Side-chain replacements in a minibinder against a Mor domain protein

The target, a Mor transcription activator domain-containing protein or one domain of it: MLTSNGGDRLSENEVNLKLLESITGSEVFKQILKAFPGERLYIPGRGEFTSKQERNNAIRRDFYNGFDVDALAEKYKLSATSVYRIINDRG

The starting minibinder, 92 residues long: SALEIKARRDRRRGALGVALVDRRTGEVVSGAMVRFRRDTEDYPRKIRELASELVDLLRADASEEDFPELFEDGRPDLDAAARVVEELLAAQ

Folding the sequences together gives this model.
Amino acid sequence: MLTSNGGDRLSENEVNLKLLESITGSEVFKQILKAFPGERLYIPGRGEFTSKQERNNAIRRDFYNGFDVDALAEKYKLSATSVYRIINDRG
Amino acid sequence: SALEIKARRDRRRGALGVALVDRRTGEVVSGAMVRFRRDTEDYPRKIRELASELVDLLRADASEEDFPELFEDGRPDLDAAARVVEELLAAQ
């Protein structure tokens, strides 16, 4: 049996938690732990999050530059209801 | 000031929108939309409802330095906001 040294490597989850704490600071991190005890949180991939965010920003920009809702629904392959939600959503 | 106000009307779908836009990048900083029914809604009343939304956007995301003409006594002015919204929609 091969044993690691006494300064064993952190698991991938432990590394991510330390990184999260370094980003938020200890106080916000403690609040996160209180809010989501035992939960699994999905963090969207950079491409997935960035692409969707970029699409929605483009939809808002296009609306205020003259595209009507039906044109946006067609251009972005979305329902009119989804287009309204995106335009009316502040973020 | 780096902000611009845009307003938009979609007559087919019965929507009025107003937004604060970053002038340099063209990105929408914040925005709001009101819906109206062409057959049952008082359009001037909906214009003032949209102006009230603009007041909220100005309070949250802008300052008197950005739009001095839209503030009175350090607060966004609803009547001024309504005139701006109406002018912007008329220019469409």

The site spans a target helix bearing Arg60, Arg61, Phe63, Tyr64 and Asn65, a loop leading through Asp68 to Val69 and Asp70, and a helix bearing Tyr84, Ile87 and Asn88, with Arg90 in the tail beyond. The binder meets it mainly with three strands and nearby loops. All structures and outcomes here are computed, not measured, with changes in binding judged by how a structure prediction model scores each variant's interface.

Step 1 makes the binder replacements D10S and E27K. Asp10, on strand 1, hydrogen-bonds to the backbone of target Val69 near the like-charged Asp68, and loop residue Glu27 forms a salt bridge with target Arg61. The pair is predicted to be damaging. Ser10 now bonds to target Asp68 and touches Phe63, while Lys27 rests against target Asn57. The Arg61 bridge is gone, as is one from binder Arg13 to target Asp70, so lost charge pairing is a likely cause.

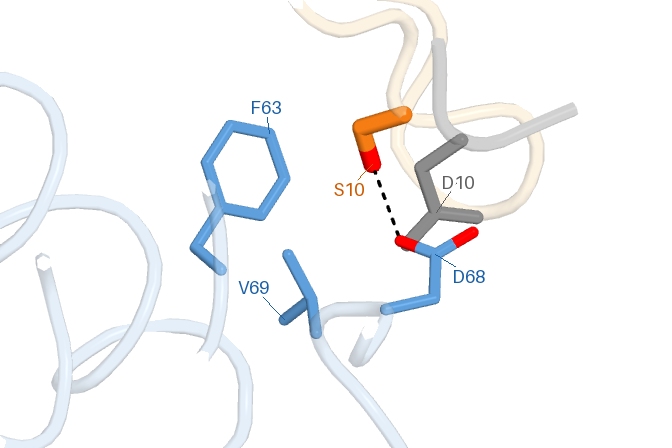
D10S with target Phe63, Asp68 and Val69, showing the old side chain in gray, the new one in orange and target residues in blue. In every panel, a dashed line is a polar contact in that particular model; the description keeps to bonds found in a majority of the models.

Step 2 is M33A on strand 3, where methionine lies against target Phe63, Tyr84, Ile87 and Asn88. The variant is superior by the score and becomes the best design so far. Ala33 keeps Tyr84 and Asn88, including a backbone hydrogen bond to the latter. The contacts only shrink and do not explain the gain, though a long side chain may fit awkwardly here.

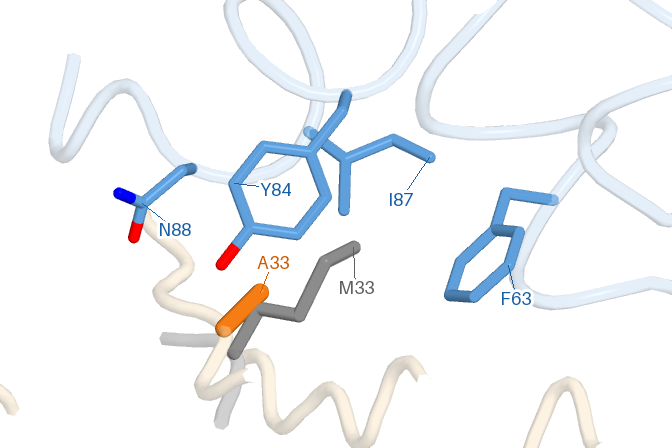
M33A with target Phe63, Tyr84, Ile87 and Asn88.

Step 3, A33V, replaces the alanine that touches target Tyr84 and Asn88. It is predicted to be severely damaging. Val33 reaches Ile87 but leaves Tyr84, and binder Leu57 parts from target Arg90. In these surroundings, the branched side chain may shift how the binder sits.

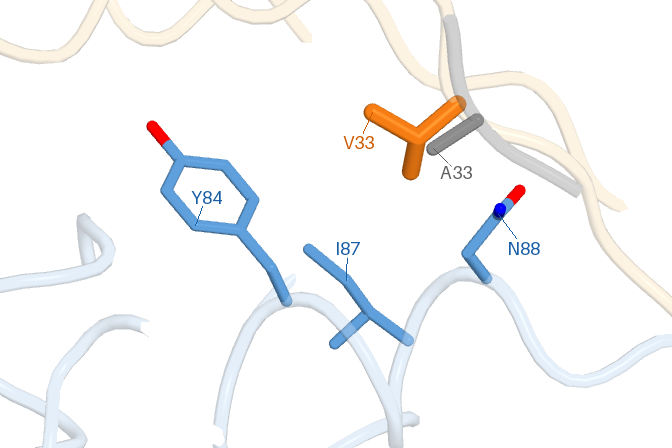
A33V with target Tyr84, Ile87 and Asn88.

Step 4 combines A33V, again beside target Tyr84 and Asn88, with A60E, at a helix 1 position with no lasting target contact. By the score, the result is inferior to the best design so far. Val33 again trades Tyr84 for Ile87, while Glu60 forms a salt bridge with target Arg90. The loss is smaller than with valine alone, suggesting that the glutamate partly compensates.

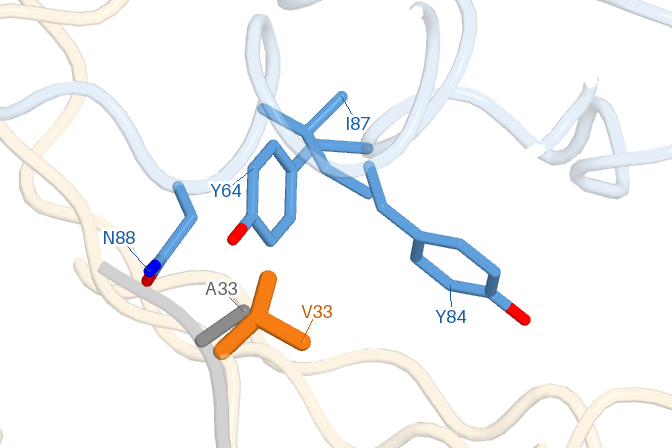
A33V with target Tyr64, Tyr84, Ile87 and Asn88.

Step 5 brings A15I, R37E and A60E. Ala15, on strand 2, touches target Tyr84, whereas loop residue Arg37 and helical Ala60 have no regular target partner. The set is predicted to be advantageous, and all three are carried forward with Ala33. Ile15 stays on Tyr84, and neither glutamate holds a contact. A larger hydrophobic group may cover the aromatic ring better, but the credit cannot be assigned to one replacement.

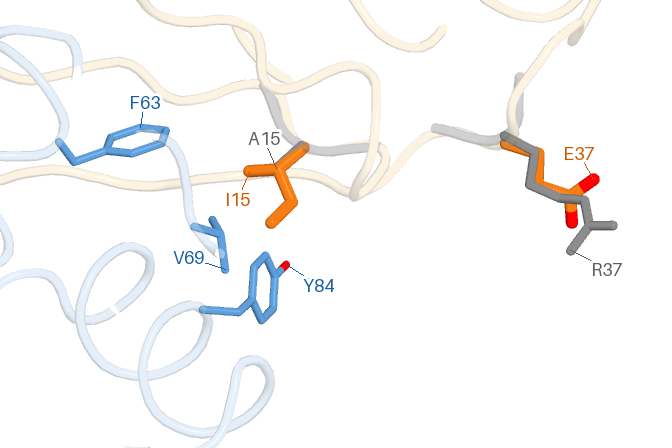
A15I and R37E with target Phe63, Val69 and Tyr84.

Step 6 makes G17N, E27D and E53H. Gly17, on strand 2, grazes target Phe63 and Tyr64, while Glu27 and helix 1 residue Glu53 pair with target Arg61 and Arg90, respectively. The variant is far inferior by the score. It cannot be placed reliably on the target, so its contacts are unknown. Crowding at position 17 and weakened salt bridges are both plausible.

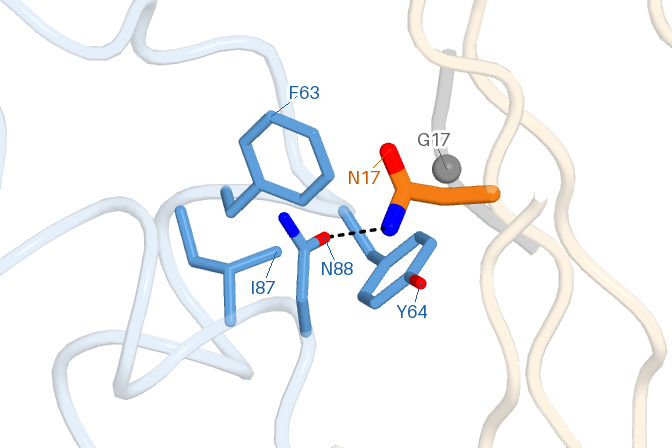
G17N with target Phe63, Tyr64, Ile87 and Asn88.

Step 7 is G31Q on strand 3, where glycine lightly brushes the target from Ile87 to Arg90. The replacement is predicted to be damaging. Gln31 reaches target Arg60, Ile87 and Asp89 and hydrogen-bonds to the target backbone, but binder Ala33 loses target Tyr84 and binder Asp56 stops packing against target Arg90. The new contacts may come at the expense of the surrounding fit.

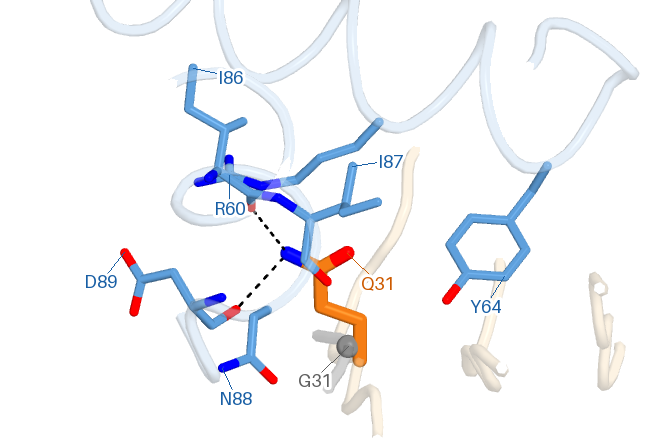
G31Q with target Arg60, Tyr64 and Ile86 through Asp89.

Step 8 combines D10H, I15L and A33S. Asp10 holds target Val69, Ile15 lies on target Tyr84, and Ala33 meets both Tyr84 and target Asn88. Together the replacements are predicted to be very damaging. No dependable complex emerges, leaving the cause open, although histidine may be a poor substitute for aspartate in bonding to the Val69 backbone.

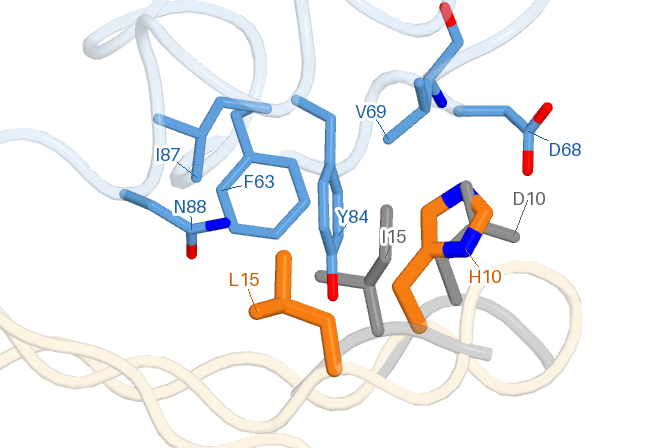
D10H and I15L with target Phe63, Asp68, Val69, Tyr84, Ile87 and Asn88.

Step 9 makes S52A in helix 1 and D77S in a loop, both without persistent target contact. They are predicted to be tolerated, with no clear gain, and are not kept. The new residues also stay off the target, which probably explains the indifference.

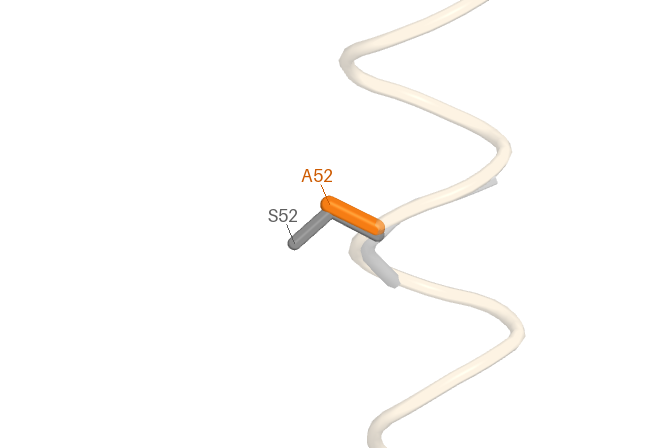
S52A, with no target residue near enough to draw.

Step 10 is G17V alone, at the glycine skimming target Phe63 and Tyr64. By the score it is greatly inferior, and no trustworthy bound arrangement is found. Strand 2 probably runs too close to those rings to admit valine, or needs the backbone freedom of glycine.

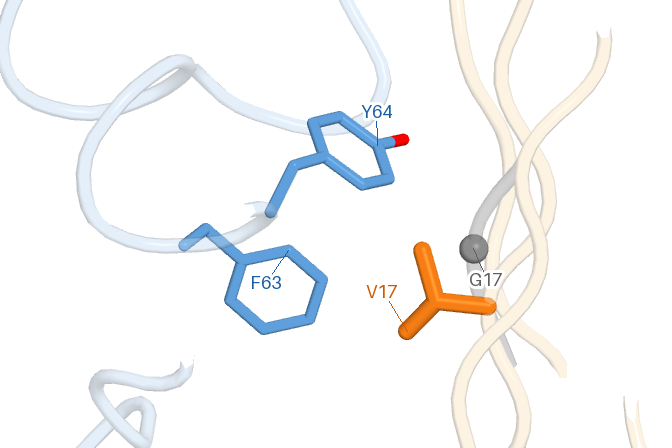
G17V with target Phe63 and Tyr64.

Step 11, L57Y, changes a helix 1 leucine resting against target Arg90. It is predicted to be damaging. Tyr57 hardly reaches Arg90, and binder Asp56 loses its packing and salt bridge there. The bulky ring may disturb how the arginine lies along the binder helix.

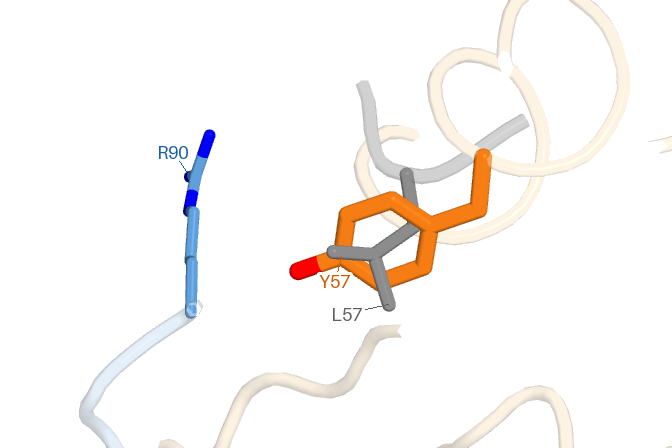
L57Y with target Arg90.

Step 12 is G31L, at the glycine in faint contact with target Ile87 through Arg90. The outcome is far inferior by the score. Leu31 presses against target Arg60, Tyr64 and Ile87 through Asp89, but the packing lost in step 7 disappears again, along with that of binder Asp10 on target Val69. Leucine may wedge the partners apart without offering glutamine's hydrogen bonds.

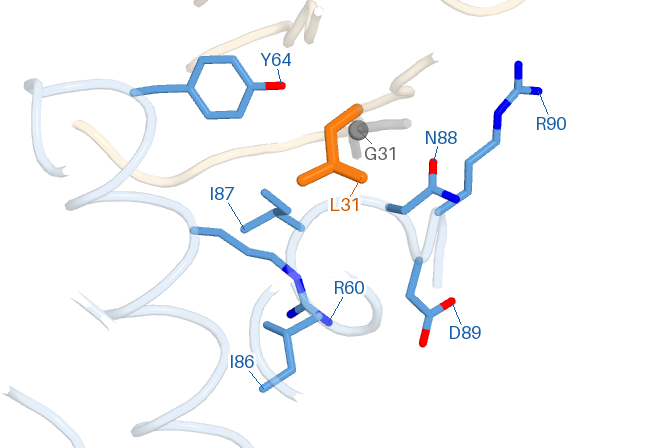
G31L with target Arg60, Tyr64 and Ile86 through Arg90.

Step 13 makes R8N, I15L and D73G. Arg8, on strand 1, bonds to the backbone of target Phe63 and Phe67 and lies along Phe63, Tyr64 and Gly66. Ile15 touches target Tyr84, and loop residue Asp73 has no steady partner. The combination is predicted to be tolerated, leaving the best design so far unchanged. Asn8 preserves the backbone bonds with less packing, Leu15 adds target Phe63 and Ile87, and binder Glu60 pairs with target Arg90. Gains and losses may cancel.

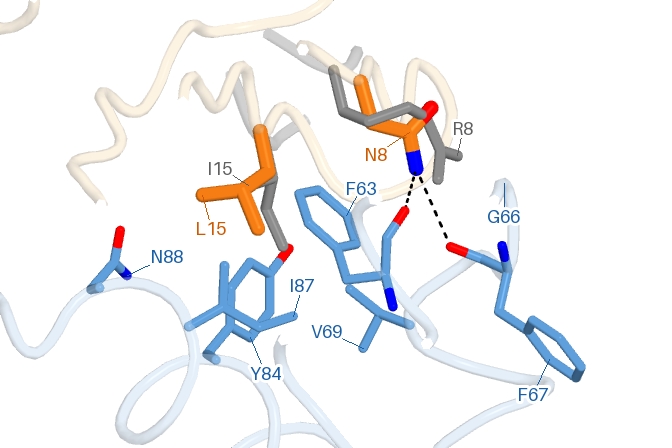
R8N and I15L with target residues including Phe63, Phe67, Tyr84 and Ile87.

Step 14 brings R13L, E27V and V34N. Loop residue Arg13 touches target Val69 and Ala80 and pairs with Asp70, Glu27 pairs with target Arg61, and Val34 on strand 3 grazes target Tyr84. This variant is inferior by the score. Leu13 retains only Val69, Val27 scarcely meets Arg61, and Asn34 remains marginal. As in step 1, the lost salt bridges are the likely cost.

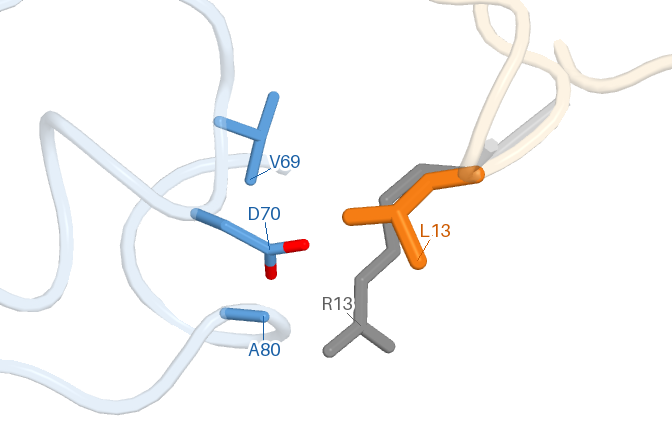
R13L with target Val69, Asp70 and Ala80, the old binder laid onto the new pose.

Step 15 combines R8G, I15A and E53S. Arg8 bonds to the target backbone at Phe63 and Phe67, Ile15 covers target Tyr84, and Glu53 pairs with target Arg90. The set is predicted to be heavily damaging and yields no reliable placement. Trimming side chains in three parts of the interface probably removes too much support, and glycine may also loosen strand 1.

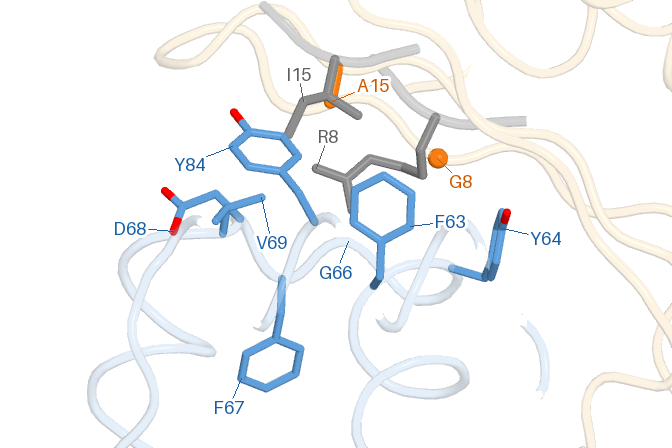
R8G and I15A with target Phe63, Tyr64, Gly66 through Val69, and Tyr84.

Step 16 makes R8H and A33V. Arg8 lies along target Phe63, Tyr64 and Gly66 with its bonds to the backbone, and Ala33 touches target Tyr84 and Asn88. The pair is predicted to be advantageous and gives the new best design so far. His8 keeps Phe63 and Gly66 and hydrogen-bonds to target Asp68. Val33 now reaches target Ile87 without leaving Tyr84, binder Ile15 also gains Ile87, and the backbone of binder Ala32 bonds to target Tyr64. The contrast with steps 3 and 4 suggests that valine's fit depends on its surroundings, perhaps Ile15 or His8, though neither is isolated.

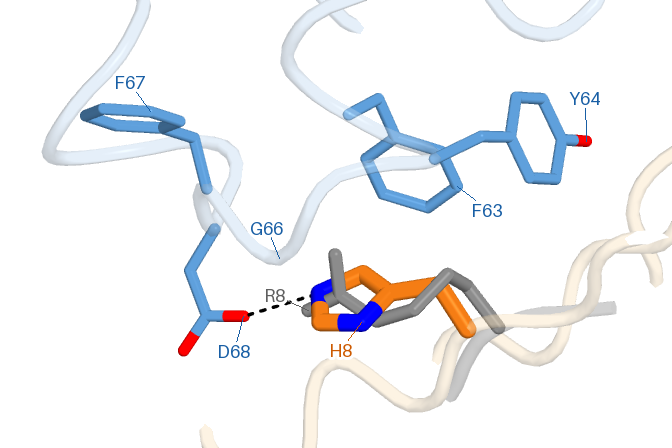
R8H with target Phe63, Tyr64, Gly66, Phe67 and Asp68.

Step 17 is K6D with R12Q. Lys6, on strand 1, lies against target Tyr64 and hydrogen-bonds to Asn65, while loop residue Arg12 pairs with target Asp70. The variant is much inferior by the score, with no credible complex to inspect. Aspartate probably cannot match lysine's reach along the ring, and glutamine lacks the charge for a salt bridge.

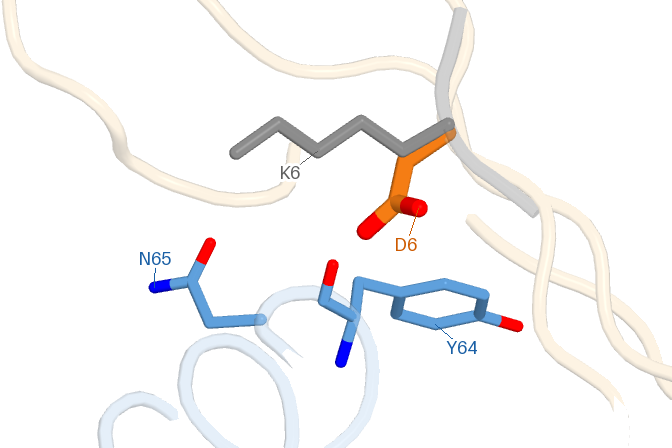
K6D with target Tyr64 and Asn65, the variant laid onto the earlier design's pose.

Step 18 makes G17W and S30Y. Gly17 just brushes target Phe63 and Tyr64, as Ser30 on strand 3 does target Arg90. The replacements are predicted to be severely damaging, and the binder's position becomes uncertain. Tyr30 may contribute, but the result agrees with the other signs that position 17 has little room.

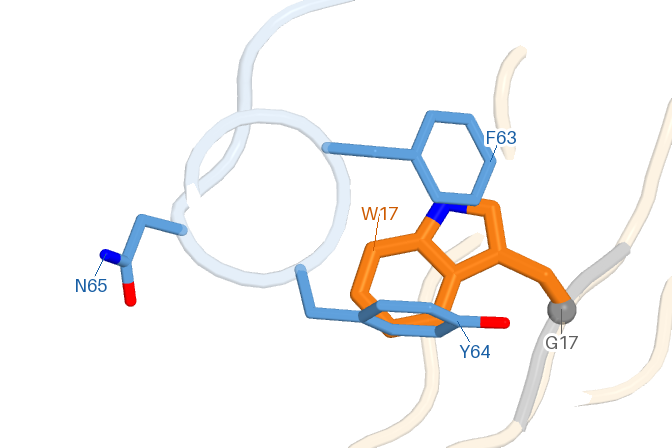
G17W with target Phe63, Tyr64 and Asn65, the variant laid onto the earlier design's pose.

Step 19 applies G31Q to the design carrying His8 and Val33, in which Gly31 shares a backbone hydrogen bond with target Arg90. This time it is predicted to be tolerated, but it is not kept. Gln31 preserves that bond, touches target Arg60 and Tyr64, and bonds to the backbone of target Ile86, Ile87 and Asp89, while binder Ala32 loses its bond to Tyr64. This setting seems to accommodate glutamine better, although the extra contacts bring no net gain.

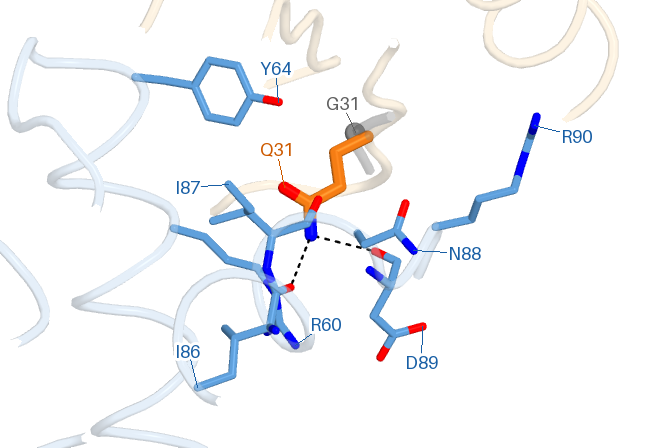
G31Q with target Arg60, Tyr64 and Ile86 through Arg90.

The best design overall comes from step 16 and is far superior to the start by the score, with a confidently predicted interface. Relative to the start, it carries R8H, A15I, M33V, R37E and A60E.

Its sequence: SALEIKAHRDRRRGILGVALVDRRTGEVVSGAVVRFERDTEDYPRKIRELASELVDLLREDASEEDFPELFEDGRPDLDAAARVVEELLAAQ

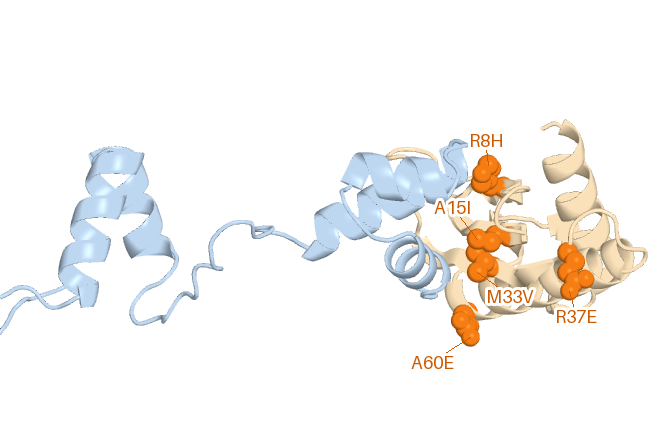
The final complex, with the target in pale blue, the binder in pale orange and side chains that differ from the start as orange spheres.

Against this target, the predictions favor hydrophobic side chains at binder positions 15 and 33 that together cover target Tyr84 and Ile87. Isoleucine suits position 15, and leucine is tolerated in one combination. At 33, alanine is preferred to methionine, while valine is favored only in the design that also has His8, Ile15 and Glu37, so it should be judged in context. Position 8 suits a polar side chain that can hydrogen-bond to the target loop around Phe67 and Asp68.

Around that center, the favored designs keep binder Lys6 against target Tyr64 and Asn65, and binder Asp10 at the backbone of target Val69. They also match charges, with binder Arg12 and Arg13 facing target Asp70, binder Glu27 facing target Arg61, and binder Glu53 and Glu60 facing target Arg90. This evidence comes from grouped replacements, so the weight of each position is uncertain.

The predictions disfavor stripping those charges, putting tyrosine at binder position 57, or replacing binder Gly17 beside the target's aromatic rings. Glycine is also the safest choice at binder position 31, where larger side chains add contacts without improving predicted binding.